# Shaping a minibinder for a poppy phosphotransfer protein

A lone tryptophan marks one end of a helical site on our target, the histidine-containing phosphotransfer protein from Papaver. All structures and binding effects here are computed, not measured in a laboratory.

Target sequence: MQGTLIRQQYDELVRMRGVVGLDFIVNVLTTFCNDMDDIISKLETQHMMRHPYIRPKWIEKIKESSHYVGSDKVTEACNEYQKAKKQRKAAKCERALLQLRREFNHVKSEFLEIIELERKIIRIQLQGPDTPAESTGSSSPRQP

Starting binder, 64 residues: SEEERIRRTRESKESSKDKLENLISSVRASGGSEEELRSPRTVLGAAQAVQDIAILNVELDYAN

Predicted complex (target, then binder):
């Protein structure tokens, strides 16, 4: 998983599944992918409309969040954008945004594979979600 | 709507943060090692990163 959630960090999330909930990993990765995709689209639109004002705090936040989720390549694209903006090189800013999109699309693809694996794990663990620790194979009536 | 999404995001972040901070404190109180604290800290960092990105996404809608 190059440039994605580092396997060591994924293992740490798996260890905590019982504490934070069975669906935590799916929720974290799905929310990250959806919101990041939307954010990058908004930045691409702003740049195409010649709105040069991408606030430094927005790029810093993307960089920080991508690092904690384990994407070094997205972090590097953010660094290139910041560098190009300080140099007032619009063409380099555009290339850095394209790099950010490419690296995020790669990360998203890998995260979607992890999400599918986690959904299988959740389904297996829910093969008796309402079954109490009594007779096997019976339905789980919720009688008052 | 976007204001309610921000509020829900903040409330969810605060609840998850509290659970993880309590776990970290409990592990330390029982003499937990640095390795035992790695998992809770990783989850807290990931949860915070996701929350911050969700908030940023909403902020971008209002800035445009």
């Amino acid at each position: 998983m190059q440039g994605t959630l580092i396997r060591q960090q994924y293992d740490e999330l798996v260890r905590m599944r019982g504490v934070v909930g069975l669906d935590f990993i799916v929720n974290v990765l799905t929310t990250f992918c959806n919101d990041m995709d939307d954010i990058i689209s908004k930045l691409e639109t702003q740049h195409m409309m010649r709105h040069p004002y991408i606030r430094p705090k927005w790029i810093e936040k993307i960089k920080e969040s991508s690092h904690y989720v384990g994407s070094d390549k997205v972090t590097e694209a953010c660094n290139e954008y910041q560098k190009a903006k300080k140099q007032r090189k619009a063409a380099k800013c555009e290339r850095a945004l394209l790099q950010l999109r490419r690296e995020f699309n790669h990360v998203k693809s890998e995260f979607l594979e992890i999400i599918e694996l986690e959904r299988k794990i959740i389904r297996i663990q829910l093969q008796g979600p309402d079954t109490p620790a009594e007779s096997t194979g019976s339905s789980s009536p919720r009688q008052p | 709507s976007e204001e309610e999404r921000i509020r829900r995001t903040r409330e969810s972040k605060e609840s998850s943060k509290d659970k993880l901070e309590n776990l970290i404190s409990s592990v330390r109180a029982s003499g937990g090692s640095e390795e035992e604290l790695r998992s809770p800290r990783t989850v807290l960092g990931a949860a915070q990163a996701v929350q911050d990105i969700a908030i940023l996404n909403v902020e971008l809608d209002y800035a445009n």

The binder's second helix runs from the target's Glu12 and Met16, across Phe32, to that tryptophan, Trp58. Its first helix touches the target around Val20. Each trial mutates the best design so far, called the reference, and is compared with it.

## Trial 1: V43A and G45R

If V43A and G45R are introduced, predicted binding improves greatly. On the binder's second helix, Ala43 keeps valine's contacts with target Met16 and Phe24 but gives up Leu13, while Arg45 lies against target Tyr68, which glycine only grazes. The first helix also gains contacts with target Val19 and Val20, perhaps because alanine lets it settle closer. Both mutations enter the reference, their shares of the gain unresolved.

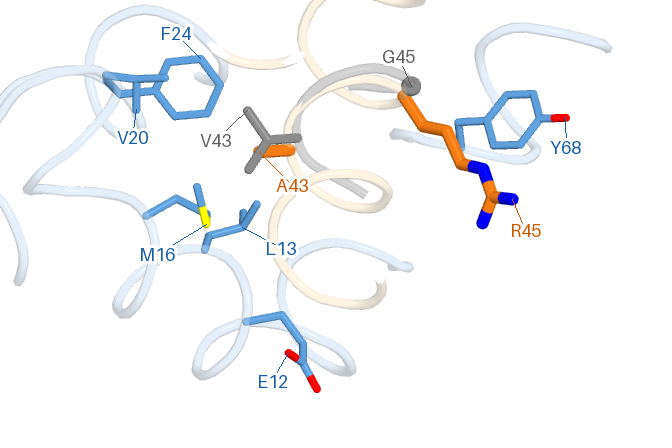
V43A and G45R, with old side chains gray, new ones orange, and target residues including Met16, Phe24 and Tyr68 blue. These views use one predicted model apiece and draw its polar contacts as dashes; only those that persist from model to model count as bonds in the text.

## Trial 2: A43E

The expectation is that A43E weakens binding severely. The binder can no longer be placed reliably, probably because a large, charged side chain is costly to bury where alanine meets the target's nonpolar Met16 and Phe24. Alanine stays.

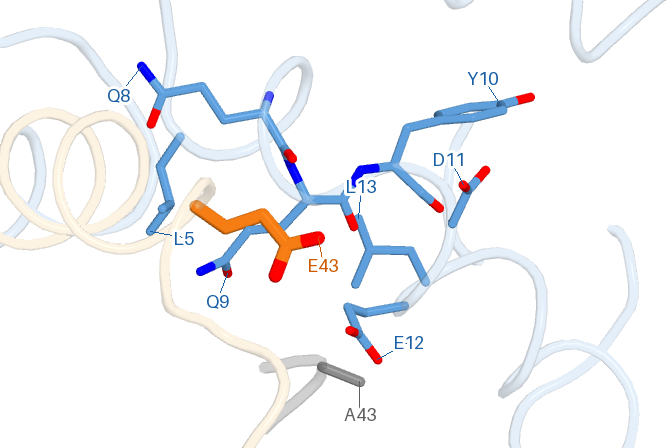
A43E laid onto the earlier pose, with target residues including Gln9, Glu12 and Leu13.

## Trial 3: L23A and L56S

The L23A, L56S mutant looks like a long step backward in predicted binding. In the first helix, Ala23 loses leucine's contact with target Val19. In the second, Leu56 nestles among target Ile39, Trp58, Lys61 and Ile62, whereas serine reaches only Trp58. I suspect that emptied pocket matters more, though neither mutation is tested alone. Both are dropped.

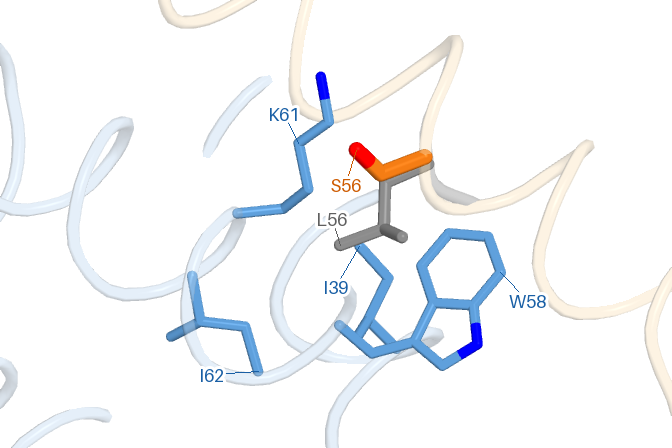
L56S with target Ile39, Trp58, Lys61 and Ile62.

## Trial 4: R5W and R38Y

Following R5W and R38Y, the binder is predicted to hold about as tightly as the reference. Its position 5 makes no lasting target contact either way. Its Tyr38 still rests on target Glu12 but lacks arginine's salt bridge, suggesting that this charge pair is dispensable. The reference stands.

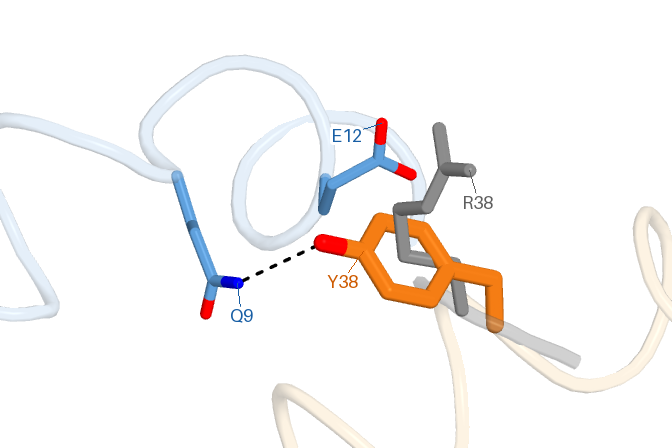
R38Y with target Gln9 and Glu12.

## Trial 5: L20Y and I53E

With L20Y and I53E, modelled binding suffers badly, and no dependable bound arrangement emerges. In the reference, binder Leu20 touches target Val20, and binder Ile53 sits mid-interface against target Phe32, Asp35, Met36, Ile39 and Ser65. A carboxylate among nonpolar groups and beside an aspartate is the likelier problem, although tyrosine's bulk could contribute. Neither is kept.

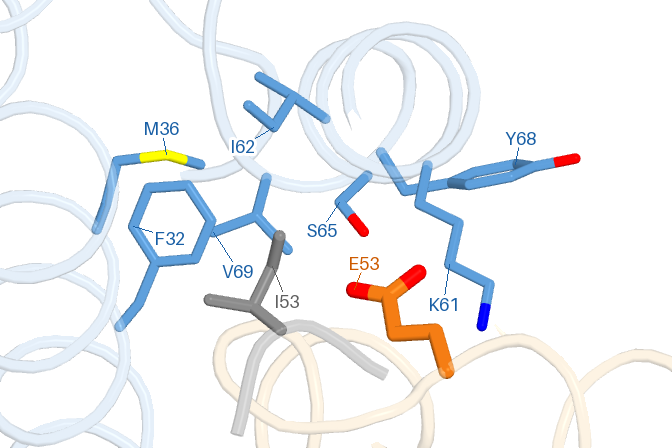
I53E laid onto the earlier pose, with target residues including Phe32, Met36 and Ser65.

## Trial 6: R38K and L60E

If R38K and L60E are introduced, computed binding stays about the same. Binder Lys38 preserves the salt bridge to target Glu12. Late in the second helix, Glu60 loses leucine's contact with target Ile39 but still lies along Lys42 and Trp58 and pairs with Arg55. The new salt bridge may offset the lost packing. The reference is unchanged.

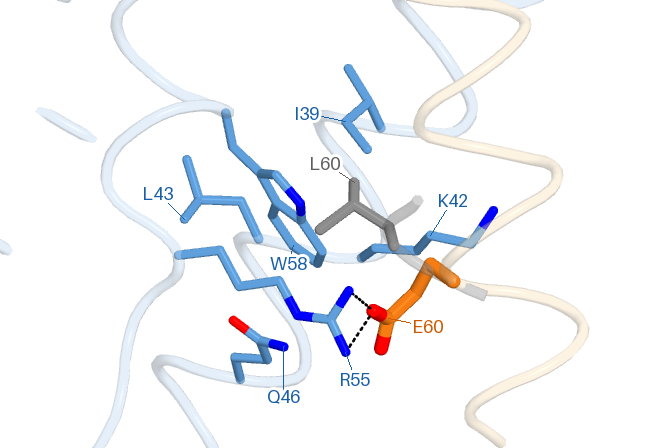
L60E with target residues including Ile39, Lys42, Arg55 and Trp58.

## Trial 7: A49F and A54G

The prediction is that A49F with A54G weakens binding. Binder Phe49 adds target Phe32 and Tyr68 to alanine's contacts with Ser65 and Val69, but binder Ile53 loses target Ile39. Binder position 54 just brushes target Asp35 either way. The ring may wedge the surfaces apart, or glycine may loosen the helix. Both alanines remain.

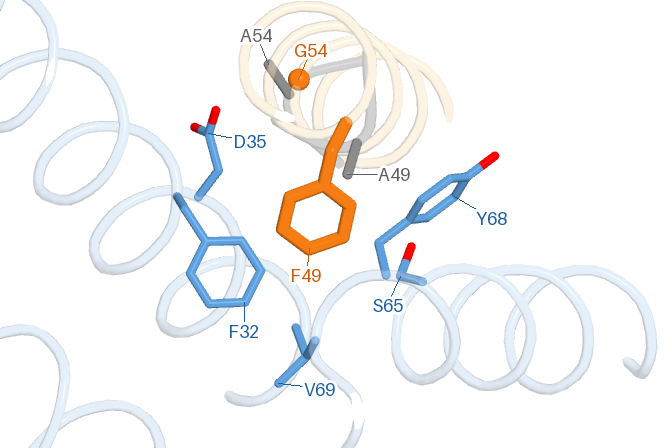
A49F and A54G with target Phe32, Asp35, Ser65, Tyr68 and Val69.

## Trial 8: S16V

The S16V mutant looks like an improvement in predicted binding. This first-helix position touches target Val20 and Phe24 before and after, so the gain probably comes from chemistry: valine offers that greasy patch a nonpolar surface in place of a hydroxyl. It joins the reference.

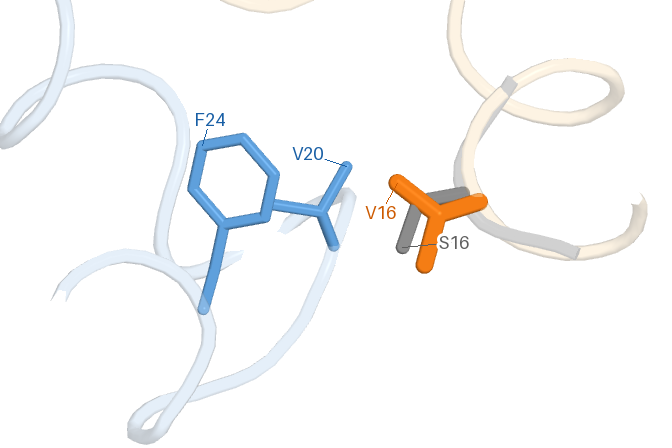
S16V with target Val20 and Phe24.

## Trial 9: R45G

Following R45G, the binder is expected to hold the target less tightly. Restoring glycine all but removes the contact with target Tyr68, and binder Ala49 loses target Val69. This reversal shows that arginine contributes in its own right, plausibly by laying its long side chain against the ring. Arginine stays.

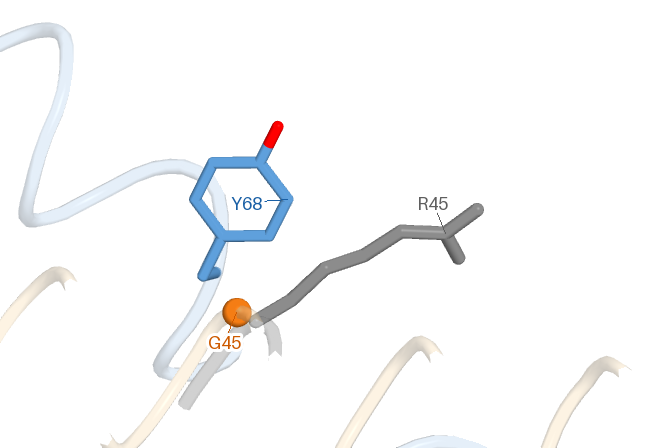
R45G with target Tyr68.

## Trial 10: A54D and L60T

As for A54D and L60T, predicted binding suffers heavily, leaving no trustworthy pose to inspect. Binder Asp54 would bring a like charge near target Asp35, while short, branched threonine may fail to cover target Ile39, Lys42 and Trp58 as leucine does. Either could be responsible, and both are discarded.

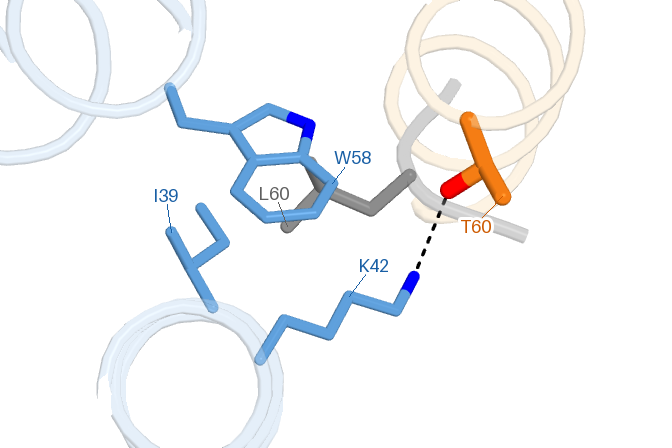
L60T with target Ile39, Lys42 and Trp58.

## Trial 11: E59Q

If E59Q is introduced, modelled binding hardly changes. Glutamine gives up the second helix's salt bridge to target Lys61, while binder Asp52 comes to rest against that lysine. Salt bridges open to water often contribute little, which may apply here. The reference keeps glutamate.

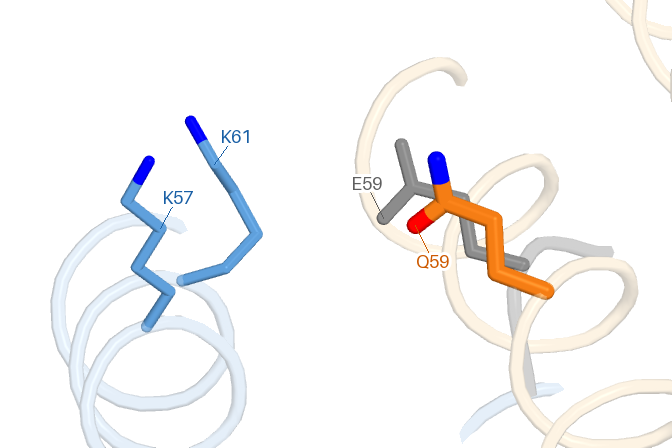
E59Q with target Lys57 and Lys61.

## Trial 12: P40L and A49Q

The expectation is that P40L with A49Q weakens binding. Binder Leu40 touches target Met16 as proline does, and binder Gln49 keeps target Ser65 while trading Val69 for Tyr68. Binder Glu35 gains a salt bridge to target Arg15, but binder Val16 leaves target Val20. A second setback with a larger residue 49 hints at limited room, though both involve another mutation. Neither change is kept.

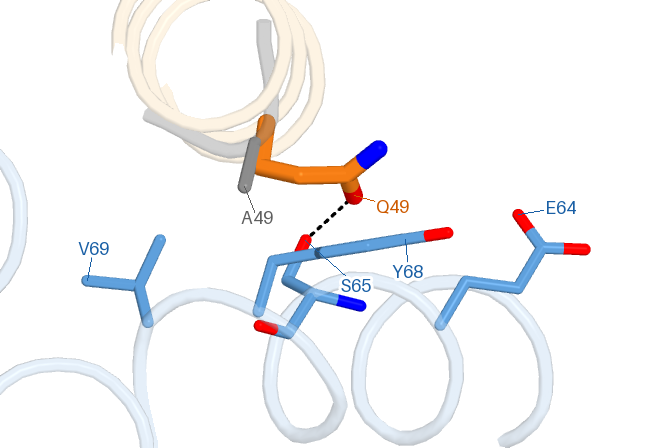
A49Q with target Glu64, Ser65, Tyr68 and Val69.

## Trial 13: A46L and D61N

The A46L, D61N mutant looks like a step backward in computed binding. Midway along the second helix, Ala46 scarcely reaches the target, whereas leucine meets its Ile6, Leu13 and Val28. Binder Asn61 replaces the salt bridge to target Lys42 with a hydrogen bond. The lost charge may outweigh the added packing, or leucine may fit awkwardly. The reference stands.

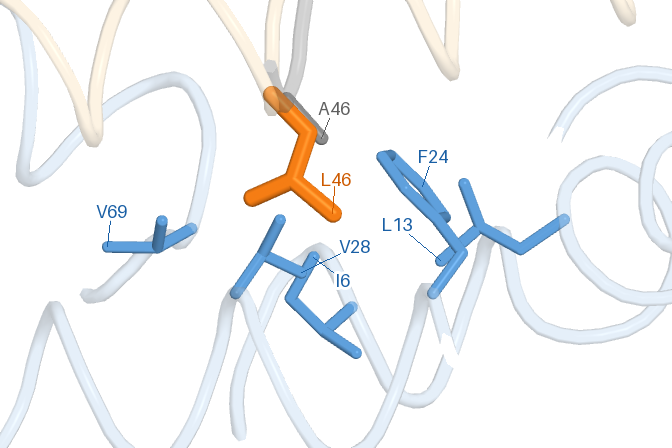
A46L with target Ile6, Leu13, Phe24, Val28 and Val69.

## Trial 14: L23E and A46Y

Following L23E and A46Y, the binder is predicted to hold more tightly. Its Tyr46 extends well beyond alanine to meet target Gln9, Leu13, Leu29 and Val69, hydrogen bonding to Gln9 and the Val69 backbone. Binder Glu23 keeps target Val19 but loses Met16. Tyrosine seems the likelier contributor, filling space while satisfying its hydroxyl, but it is not tested alone. Both enter the reference.

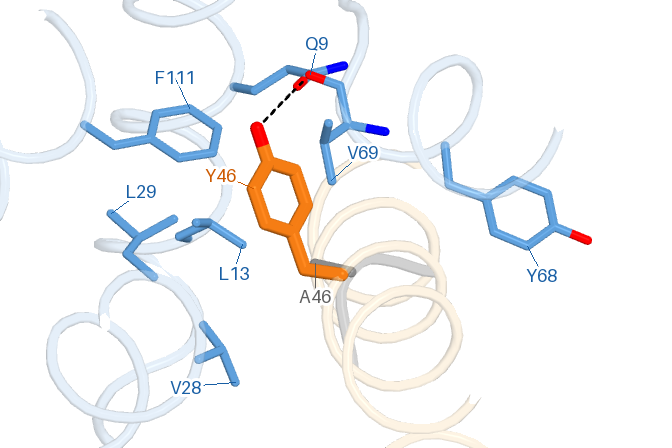
A46Y with target residues including Gln9, Leu13, Leu29 and Val69.

## Trial 15: A47V

With A47V, predicted binding suffers. Valine presses on target Phe24, which alanine merely skims, and further along the same helix, binder Ile53 loses target Ile62. The branched side chain may prop the helix away from the target, and it also favors helices less. Alanine stays.

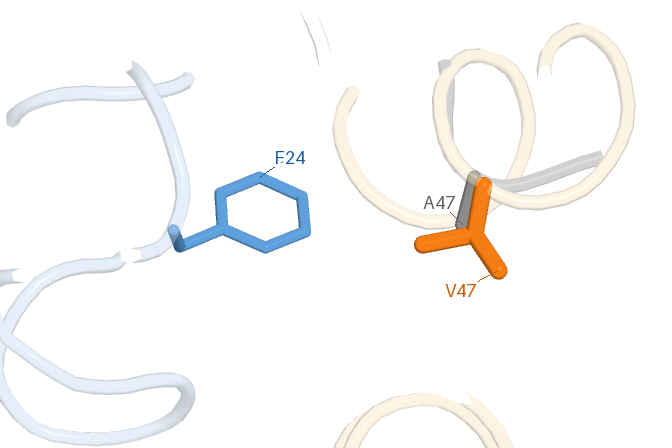
A47V with target Phe24.

## Trial 16: K17I and T42S

The prediction is that K17I with T42S leaves binding essentially unchanged. Binder position 17 has no persistent target contact in either form. Binder Ser42 stays against target Glu12 and swaps threonine's packing on Gln9 for a hydrogen bond, while binder Tyr46 loses its own bond to that glutamine. The exchanges may cancel, and neither mutation is adopted.

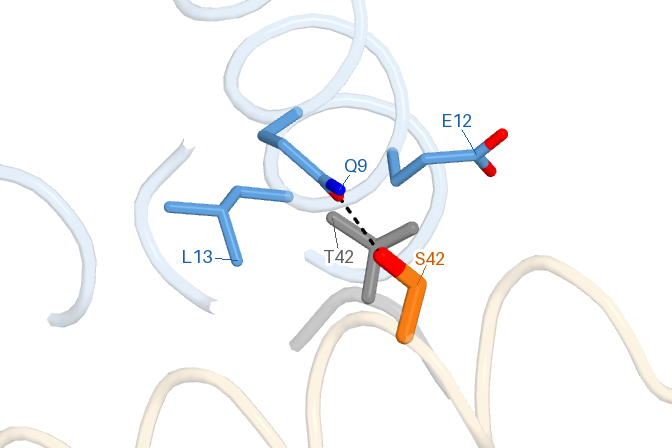
T42S with target Gln9, Glu12 and Leu13.

## What this target wants

The best design comes from trial 14 and carries S16V, L23E, V43A, G45R and A46Y. It is predicted to bind far better than the start, with a confidently modelled interface.

Final sequence: SEEERIRRTRESKESVKDKLENEISSVRASGGSEEELRSPRTALRYAQAVQDIAILNVELDYAN

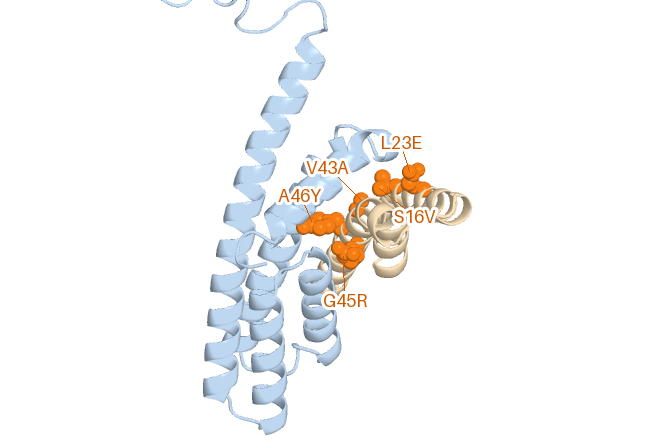
The final complex, with the target pale blue, the binder pale orange and side chains that differ from the start as orange spheres.

The predictions favor a helix with a nonpolar spine: binder Val50, Ile53, Leu56 and Leu60 cover the target from Val28 and Phe32 to Trp58. They also favor valine at binder position 16 against target Val20 and Phe24, arginine at 45 against target Tyr68, and probably tyrosine at 46, where it both packs and hydrogen bonds.

Small side chains appear best at binder position 47, and probably at 43 and 49. The binder's salt bridges from 38 and 59 look optional, the one from 61 may matter, and position 60 seems to accept glutamate, which finds a charged partner. The predictions argue against glutamate at binder position 43 and, on the weaker evidence of paired mutations, against acids at 53 or 54 and short polar side chains at 56 or 60.